The starting design is an antibody Fv, with a heavy chain (HC) and a light chain (LC), modelled against a glutaredoxin-like domain from Pseudomonadota. Its second and third HC loops lie along a target strand, while its second LC loop rests on a helix.

Target: MMKVDPAIDLVVYGREACHLCEQMVQALKQHQSRLSFDFQVIDIDTDSQLVSRYNDKVPVLMSLSGQKEICRYYLDTSALDDYLASFR

Starting design: VH: EVQLVESGGGLVRPGRSLRLSCTVSGFTVRRSSMSWVRQAPGKGLEWISFIKVIVGGETKEYAASVKGRFTISRDDSKNIAYLQMNSLKTEDTAVYYCTRIRITWVSPGSGGEIFVWGQGTTVTVSS VL: DIQMTQSPSSLSASVGDRVTITCRTSQDISKDLAWYQQKPGKAPKLLIFDASLLQTGVPSRFSGSGSGTVFTLTISSLQPEDFAAYYCQQYKSAPLTFGQGTRLEIK

The predicted pose of the binder on its target:
Amino acid sequence: MMKVDPAIDLVVYGREACHLCEQMVQALKQHQSRLSFDFQVIDIDTDSQLVSRYNDKVPVLMSLSGQKEICRYYLDTSALDDYLASFR
Amino acid sequence: EVQLVESGGGLVRPGRSLRLSCTVSGFTVRRSSMSWVRQAPGKGLEWISFIKVIVGGETKEYAASVKGRFTISRDDSKNIAYLQMNSLKTEDTAVYYCTRIRITWVSPGSGGEIFVWGQGTTVTVSS
Amino acid sequence: DIQMTQSPSSLSASVGDRVTITCRTSQDISKDLAWYQQKPGKAPKLLIFDASLLQTGVPSRFSGSGSGTVFTLTISSLQPEDFAAYYCQQYKSAPLTFGQGTRLEIK
């Protein structure tokens, strides 16, 4: 039976020129060097609704299918690992 | 285990068409970004196209050398990616690699690193 | 288009040597750079992504560094199986151009 890789369900709401956003993305990429999963960064400045909701509160790691915040500002690796385990 | 297997290569005359197939296992093409890279005999690597799966959709990009002649696509029900190559030229002679890329940024034109490569299929365009 | 220039184009080195390959870009690509290894007759494989992150299963003697327009791949203690071609690739902006490659020969 084929293993299903994690869907592109993990998103980081962030923005350019955001040091915390860069740090969270780097931490997620370092986690990807050890585990198979995908994530994408959504620049909130491309969508006025996202700016209204997240303006000064980025980065936020979200599961879109669960409509659930996993963590914000800094990567919570335990929370990420729990999320990844829920698909396995 | 994750695998990409290309097929459909062969010898064709200039002006003709070929469709390359990339059969995948261990992941689904529906939620995966894929690209094609080619390598002419004795030459380096050339990126030619990607299909990028992003939140809310998908986008495609092509190298100038193939734009208008090549089309990247996929069939989610068969878990296959395709490269349709029309109006082939002798300079299209190469090994064609199907690849899986990891997309982090969703802005137009952004790509990602290739973390899975197929073994390649050879296309020879000769009169 | 973003041009990628590798140096040297080829080199020979002995087992145990420290080897460095450089990739220069025509535009700032931040850290959106990967390094690939290709052995004769084989498909390439990913060594380094995000300029400095080691892909799963790649030996720790490989390392990457750089940001912006200058990047390096280093092999800290060369092994016989490291005979290969090495390519950098930028993935900041399509077309996702590769460097021209570096052939590494083991003496």

All structures and binding outcomes here are computed predictions, and none comes from an assay. Numbering is sequential along each chain rather than by an antibody scheme, and residues without an HC or LC label are the target's.

HC Val53 and HC Val55 touch Ile8 and hydrogen-bond through their backbones to Gln40. HC Thr104 pairs backbones with Val41, HC Trp105 covers Val25 and Val41, and HC Val106 leans on Gln40. Salt bridges join HC Arg100 to Asp5 and Asp38, and LC Asp50 to Lys29.

The first mutant, HC p.Thr104Asn, is predicted to bind much worse than the starting design. Asparagine hydrogen-bonds to Lys29 but gives up threonine's packing against Lys29 and Phe39 and its backbone bond to Val41, and the pose shifts. Threonine's branched side chain may favor the extended backbone needed to pair with a strand.

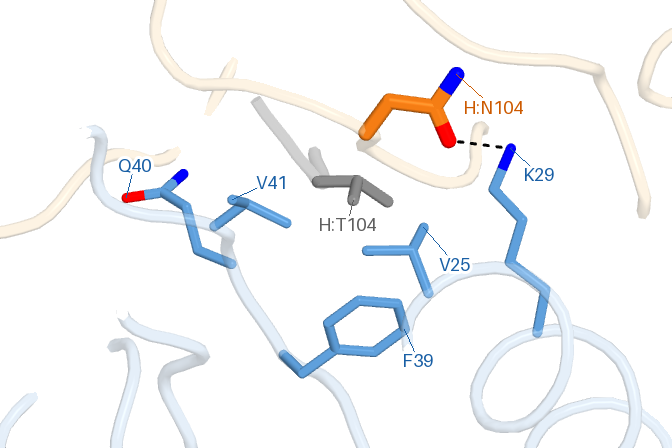
HC p.Thr104Asn near Lys29, Phe39 and Val41, with the old side chain gray, the new one orange and target residues blue. Throughout, dashed lines are the polar contacts of just the one model drawn; some don't hold up in repeat predictions, and the text doesn't count them.

With HC p.Val53Thr and HC p.Arg102Lys, predicted affinity is much lower. The valine lay against Ile8, whereas the arginine only grazed Gln32, Phe37 and Asp38. A hydroxyl beside nonpolar Ile8 could be costly, but this mutant cannot be placed reliably, so its contacts are unknown.

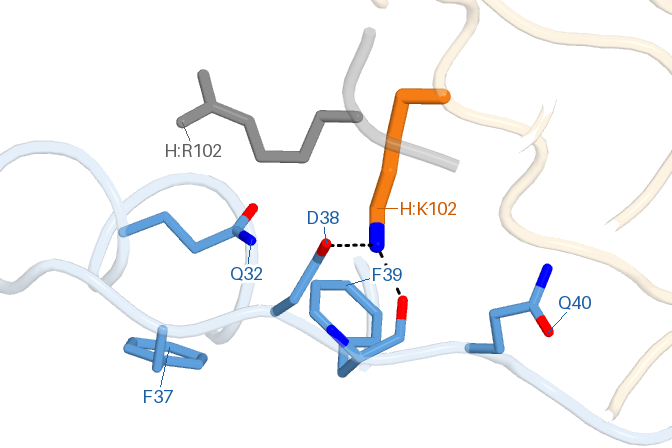
HC p.Arg102Lys with Gln32, Phe37 and Asp38.

HC p.Ile54Arg is expected to give a much weaker binder. Both side chains merely brush Gln40, so the contacts do not explain the loss.

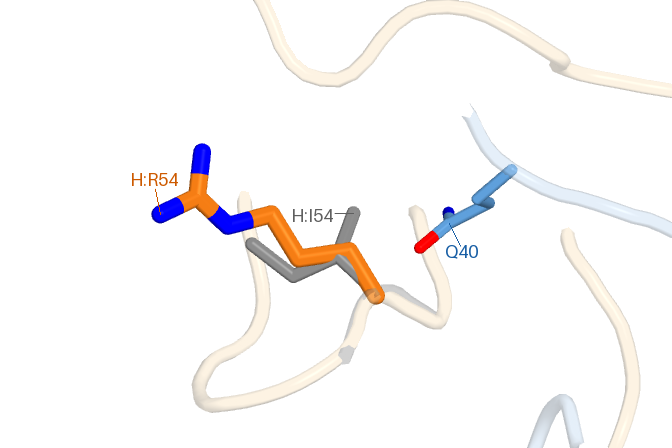
HC p.Ile54Arg with Gln40.

For HC p.Ile54His with HC p.Arg100Tyr, the predicted effect is negative. Histidine stays peripheral, while tyrosine replaces the salt bridges to Asp5 and Asp38 with packing and a hydrogen bond at Asp38. The pose shifts, and HC Val55 loses its bond to Gln40. This acidic patch probably prefers a positive partner, though neither substitution is tested alone.

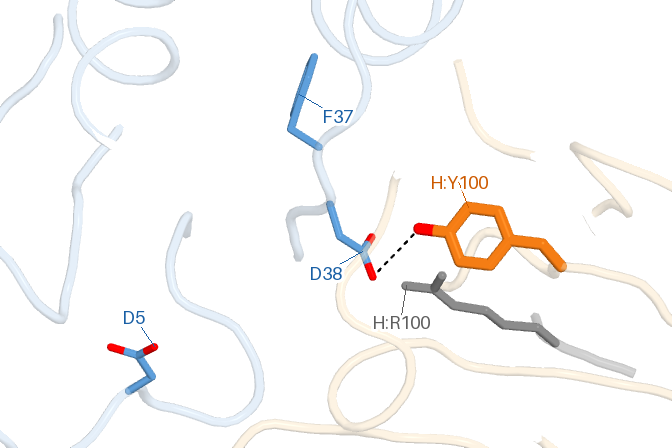
HC p.Arg100Tyr with Asp5 and Asp38.

LC p.Leu53Tyr leaves predicted affinity about the same. Leucine touched Lys29 and Gln30; in a shifted pose, tyrosine meets Glu22 and Gln26 and hydrogen-bonds to Glu22. Lost packing elsewhere, at Phe39 and Ile42, may offset that gain.

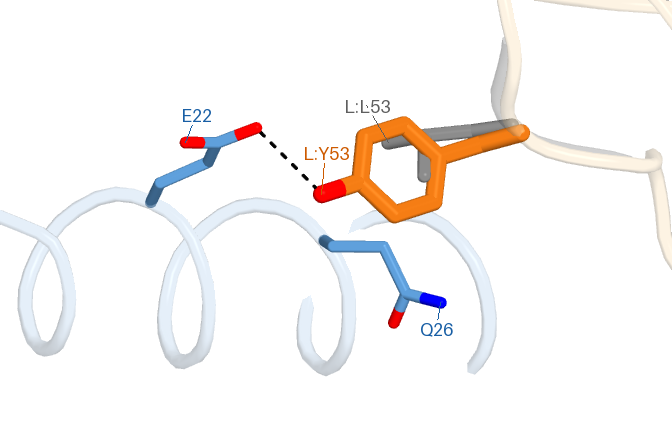
LC p.Leu53Tyr with Glu22 and Gln26, the old binder superimposed on the new pose.

LC p.Leu53Phe is predicted to bind about as well as the starting design. Its ring settles on Gln26, with another pose shift and the same packing losses. The position appears to tolerate an aromatic ring, with or without a hydroxyl.

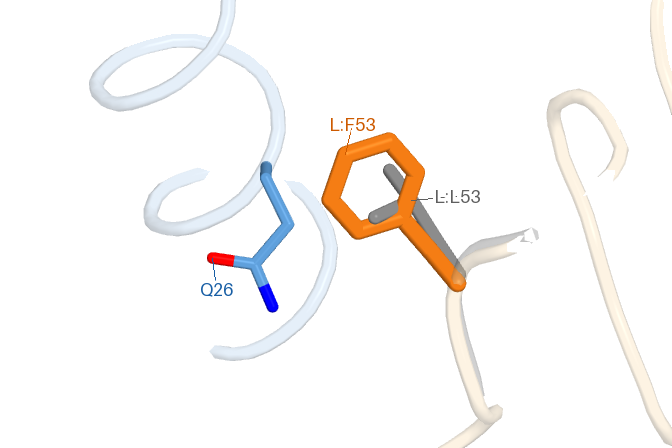
LC p.Leu53Phe with Gln26, the old binder superimposed on the new pose.

Together, HC p.Ile103Val and HC p.Val106Leu have a strongly negative predicted effect. HC residue 103 still skims Phe39 and Gln40, and HC residue 106 still rests on Gln40. However, the pose moves, separating HC Val55 from Ile42 and breaking LC Thr56's bond to Ser33. Side-chain shape may matter here even when nonpolar character is conserved.

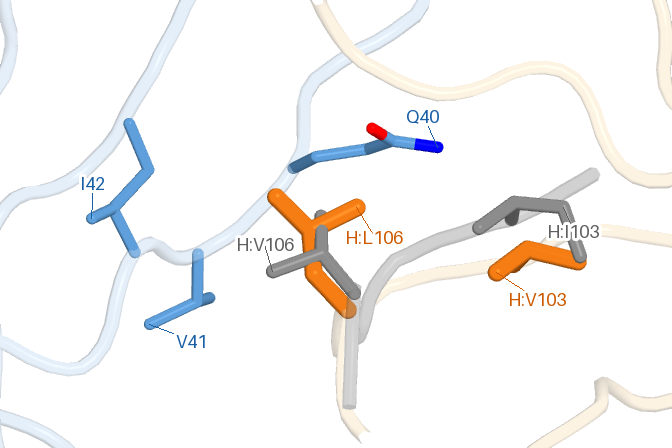
HC p.Ile103Val and HC p.Val106Leu with Gln40, Val41 and Ile42.

The mutant carrying HC p.Val53Leu and HC p.Ile54Tyr is predicted to bind worse. Leucine keeps the backbone bond to Gln40 but not the packing against Ile8, and tyrosine hardly reaches the target. HC Val55 also loses its bond to Gln40, suggesting that the added bulk unsettles this loop.

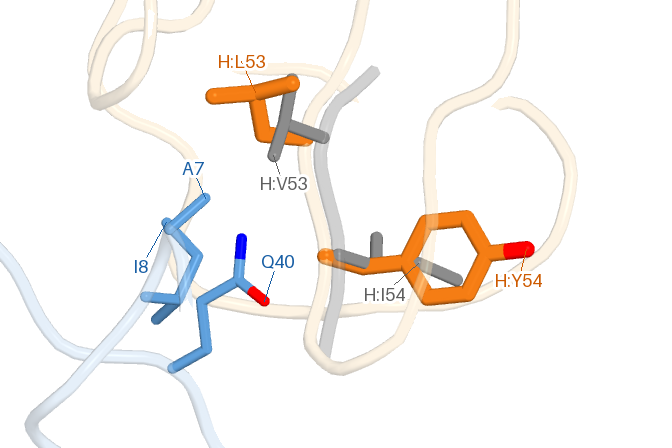
HC p.Val53Leu and HC p.Ile54Tyr with Ala7, Ile8 and Gln40.

For HC p.Gly26Ala with LC p.Leu54Met, the predicted effect is roughly neutral. The original residues only graze Asp5 and Ser33, respectively, and neither replacement holds a contact, as might be expected at a tolerant rim. The starting design remains the best design so far.

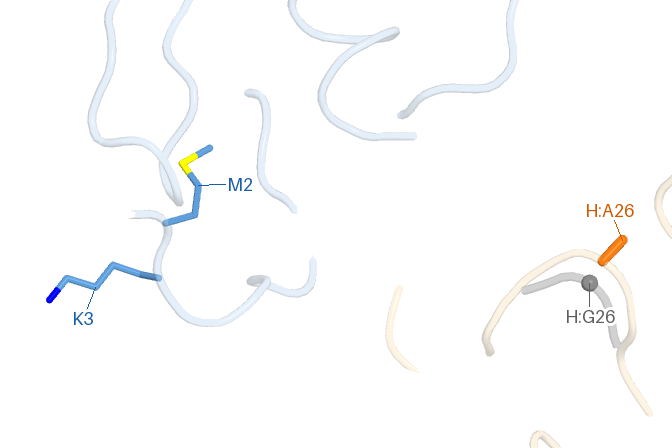
HC p.Gly26Ala with Met2 and Lys3.

LC p.Asp32Lys is predicted to bind better. Aspartate had no lasting contact, whereas lysine forms a salt bridge with Glu16, plausibly because it supplies both reach and complementary charge. HC Trp105 gains Arg15 and HC Thr104 hydrogen-bonds to Lys29, although HC Arg100 loses its bridge to Asp38. This mutant becomes the best design so far, and its substitution is carried forward.

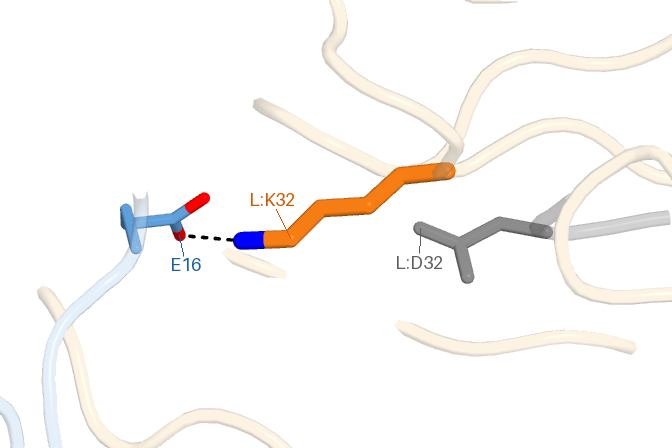
LC p.Asp32Lys with Glu16.

On that background, LC p.Lys31Asn with LC p.Asp50Gly makes predicted affinity much lower. Their respective salt bridges to Glu22 and Lys29 disappear with no replacement contact, and the bridge from LC Lys32 to Glu16 goes too. Lost charge pairing is the likely cause, though each substitution's share is unknown.

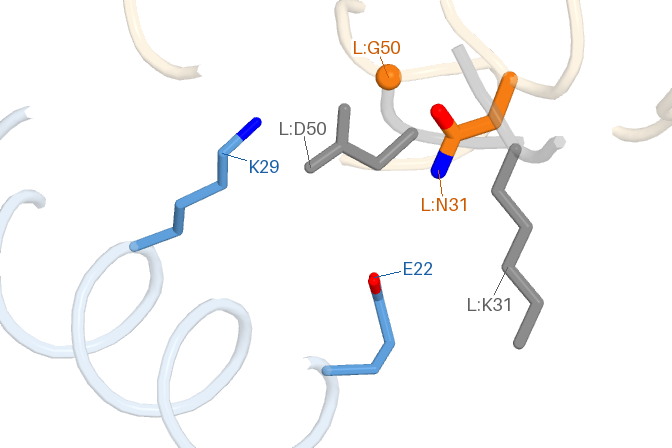
LC p.Lys31Asn and LC p.Asp50Gly with Glu22 and Lys29.

Combining HC p.Ile103Tyr and HC p.Val106Ser is expected to yield a much weaker binder. In the best design so far, HC Val106 lies across Gln40, Val41 and Ile42 and pairs backbones with Val41. Serine retains only the backbone bond. Tyrosine adds packing at Gln40, but the lost nonpolar cover may matter more.

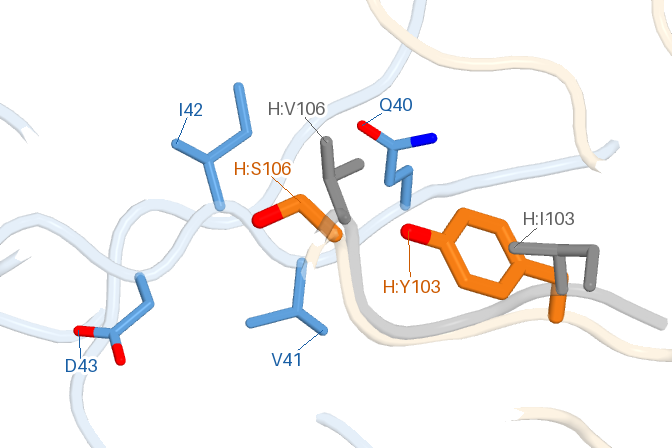
HC p.Ile103Tyr and HC p.Val106Ser with Gln40, Val41, Ile42 and Asp43.

With HC p.Val55His and LC p.Leu53Glu, the Fv is predicted to bind far worse. Histidine keeps the backbone bond to Gln40 but trades Ile8 for Ile42 and Leu64, while HC Val106 loses Ile42. Glutamate touches Gln26, as leucine does on this background. Either polar replacement could be a poor match for a site that held a nonpolar side chain.

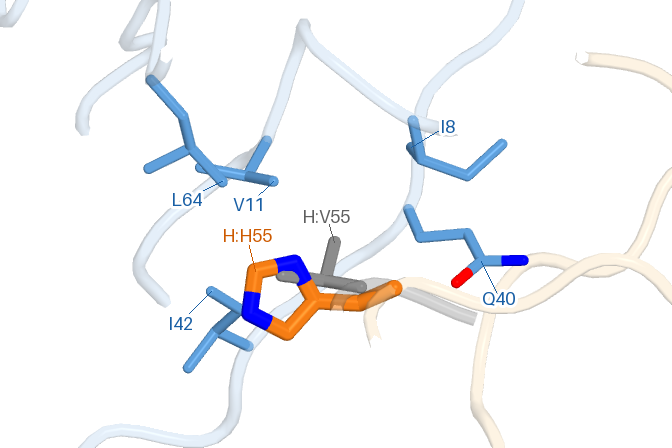
HC p.Val55His with Ile8, Gln40, Ile42 and Leu64.

HC p.Val106Ile with LC p.Lys32Asn lowers predicted affinity. Isoleucine preserves the Gln40 contact and the backbone bond to Val41, but no longer fits against Val41 and Ile42. Neutral asparagine forfeits the Glu16 salt bridge. Both losses may contribute.

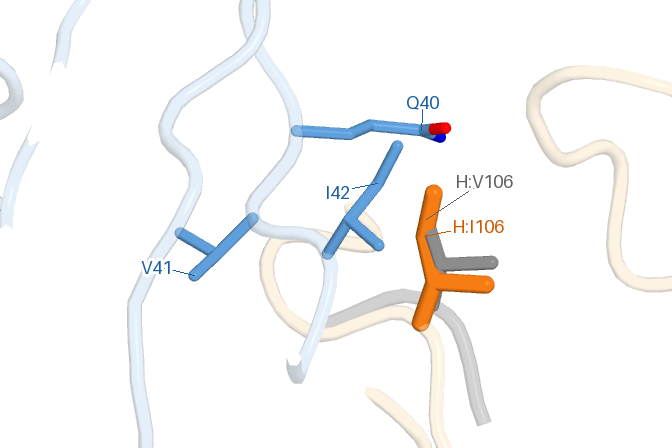
HC p.Val106Ile with Gln40, Val41 and Ile42.

The mutant with LC p.Phe49Ile and LC p.Ala94Ser is expected to be a stronger binder. The framework phenylalanine pressed against Lys29, which isoleucine scarcely reaches, and LC residue 94 has no stable contact either way. These local changes do not explain the gain. It may be indirect, since HC Arg100 regains Asp38, HC Arg30 bonds to the Asp5 backbone and HC Arg102 meets Gln32. Both substitutions are kept.

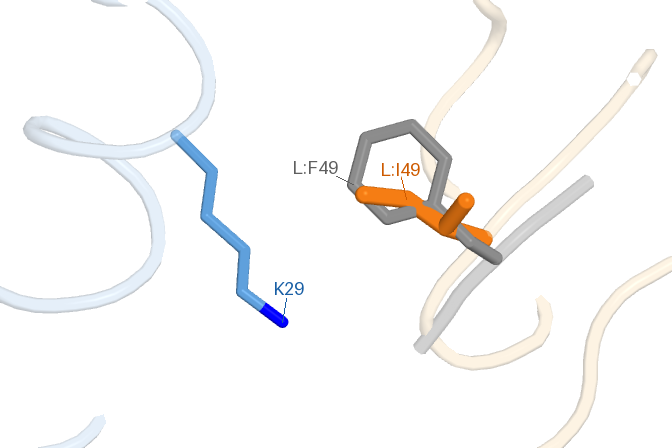
LC p.Phe49Ile with Lys29.

Adding HC p.Gly109Asp and LC p.Pro95Leu has a positive predicted effect. Neither position holds a target contact before or after. Elsewhere, HC Val55 gains Leu64, HC Trp105 gains Asp43 and LC Thr56 hydrogen-bonds to Ser33, while HC Thr104 leaves Phe39. Replacing glycine and proline changes backbone freedom and may reposition the loops. Both substitutions are retained.

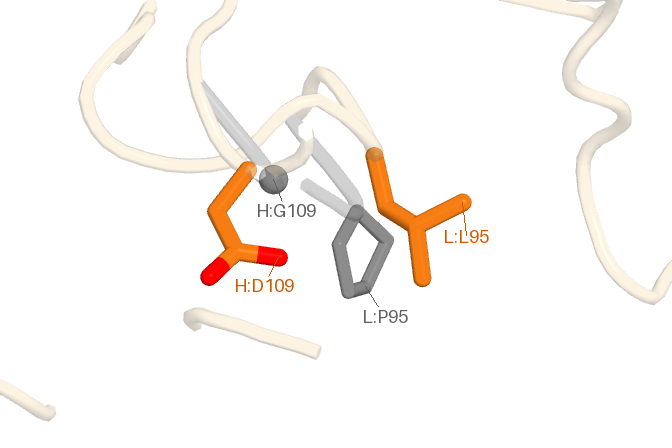
HC p.Gly109Asp and LC p.Pro95Leu, with no target residue near enough to be drawn.

The best design overall carries HC p.Gly109Asp together with LC p.Asp32Lys, LC p.Phe49Ile, LC p.Ala94Ser and LC p.Pro95Leu. It is predicted to bind far better than the starting design, and its interface is modelled with confidence.

Final design: VH: EVQLVESGGGLVRPGRSLRLSCTVSGFTVRRSSMSWVRQAPGKGLEWISFIKVIVGGETKEYAASVKGRFTISRDDSKNIAYLQMNSLKTEDTAVYYCTRIRITWVSPDSGGEIFVWGQGTTVTVSS VL: DIQMTQSPSSLSASVGDRVTITCRTSQDISKKLAWYQQKPGKAPKLLIIDASLLQTGVPSRFSGSGSGTVFTLTISSLQPEDFAAYYCQQYKSSLLTFGQGTRLEIK

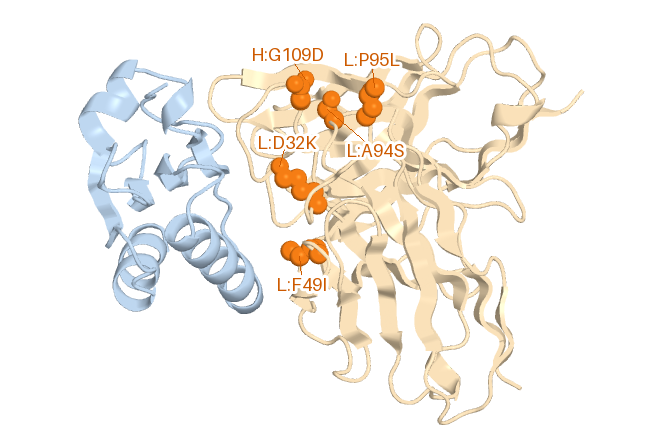
The final complex, with the target pale blue, the binder pale orange and side chains that differ from the start as orange spheres.

The predictions favor a binder that grips the Gln40 to Ile42 strand through backbone hydrogen bonds and closely fitted, branched side chains. Valines at HC 53 and 55 cover Ile8, with isoleucine between them at HC 54. Threonine at HC 104 and valine at HC 106 pair with the Val41 backbone, and tryptophan at HC 105 spreads over Arg15, Glu16, Val41 and Asp43.

Around this core, they favor complementary charges: arginines at HC 30, 31 and 100 for Asp5 and Asp38, and aspartate at LC 50 for Lys29. Lysine is favored at LC 32, although its bridge to Glu16 is not among the final design's main contacts. LC 53 accepts leucine or an aromatic ring, and positions with little direct contact are worth varying. The predictions argue against removing salt-bridging residues and against adding bulk or polarity at HC 53 to 55, 104 and 106, with the caution that much of this evidence comes from paired substitutions.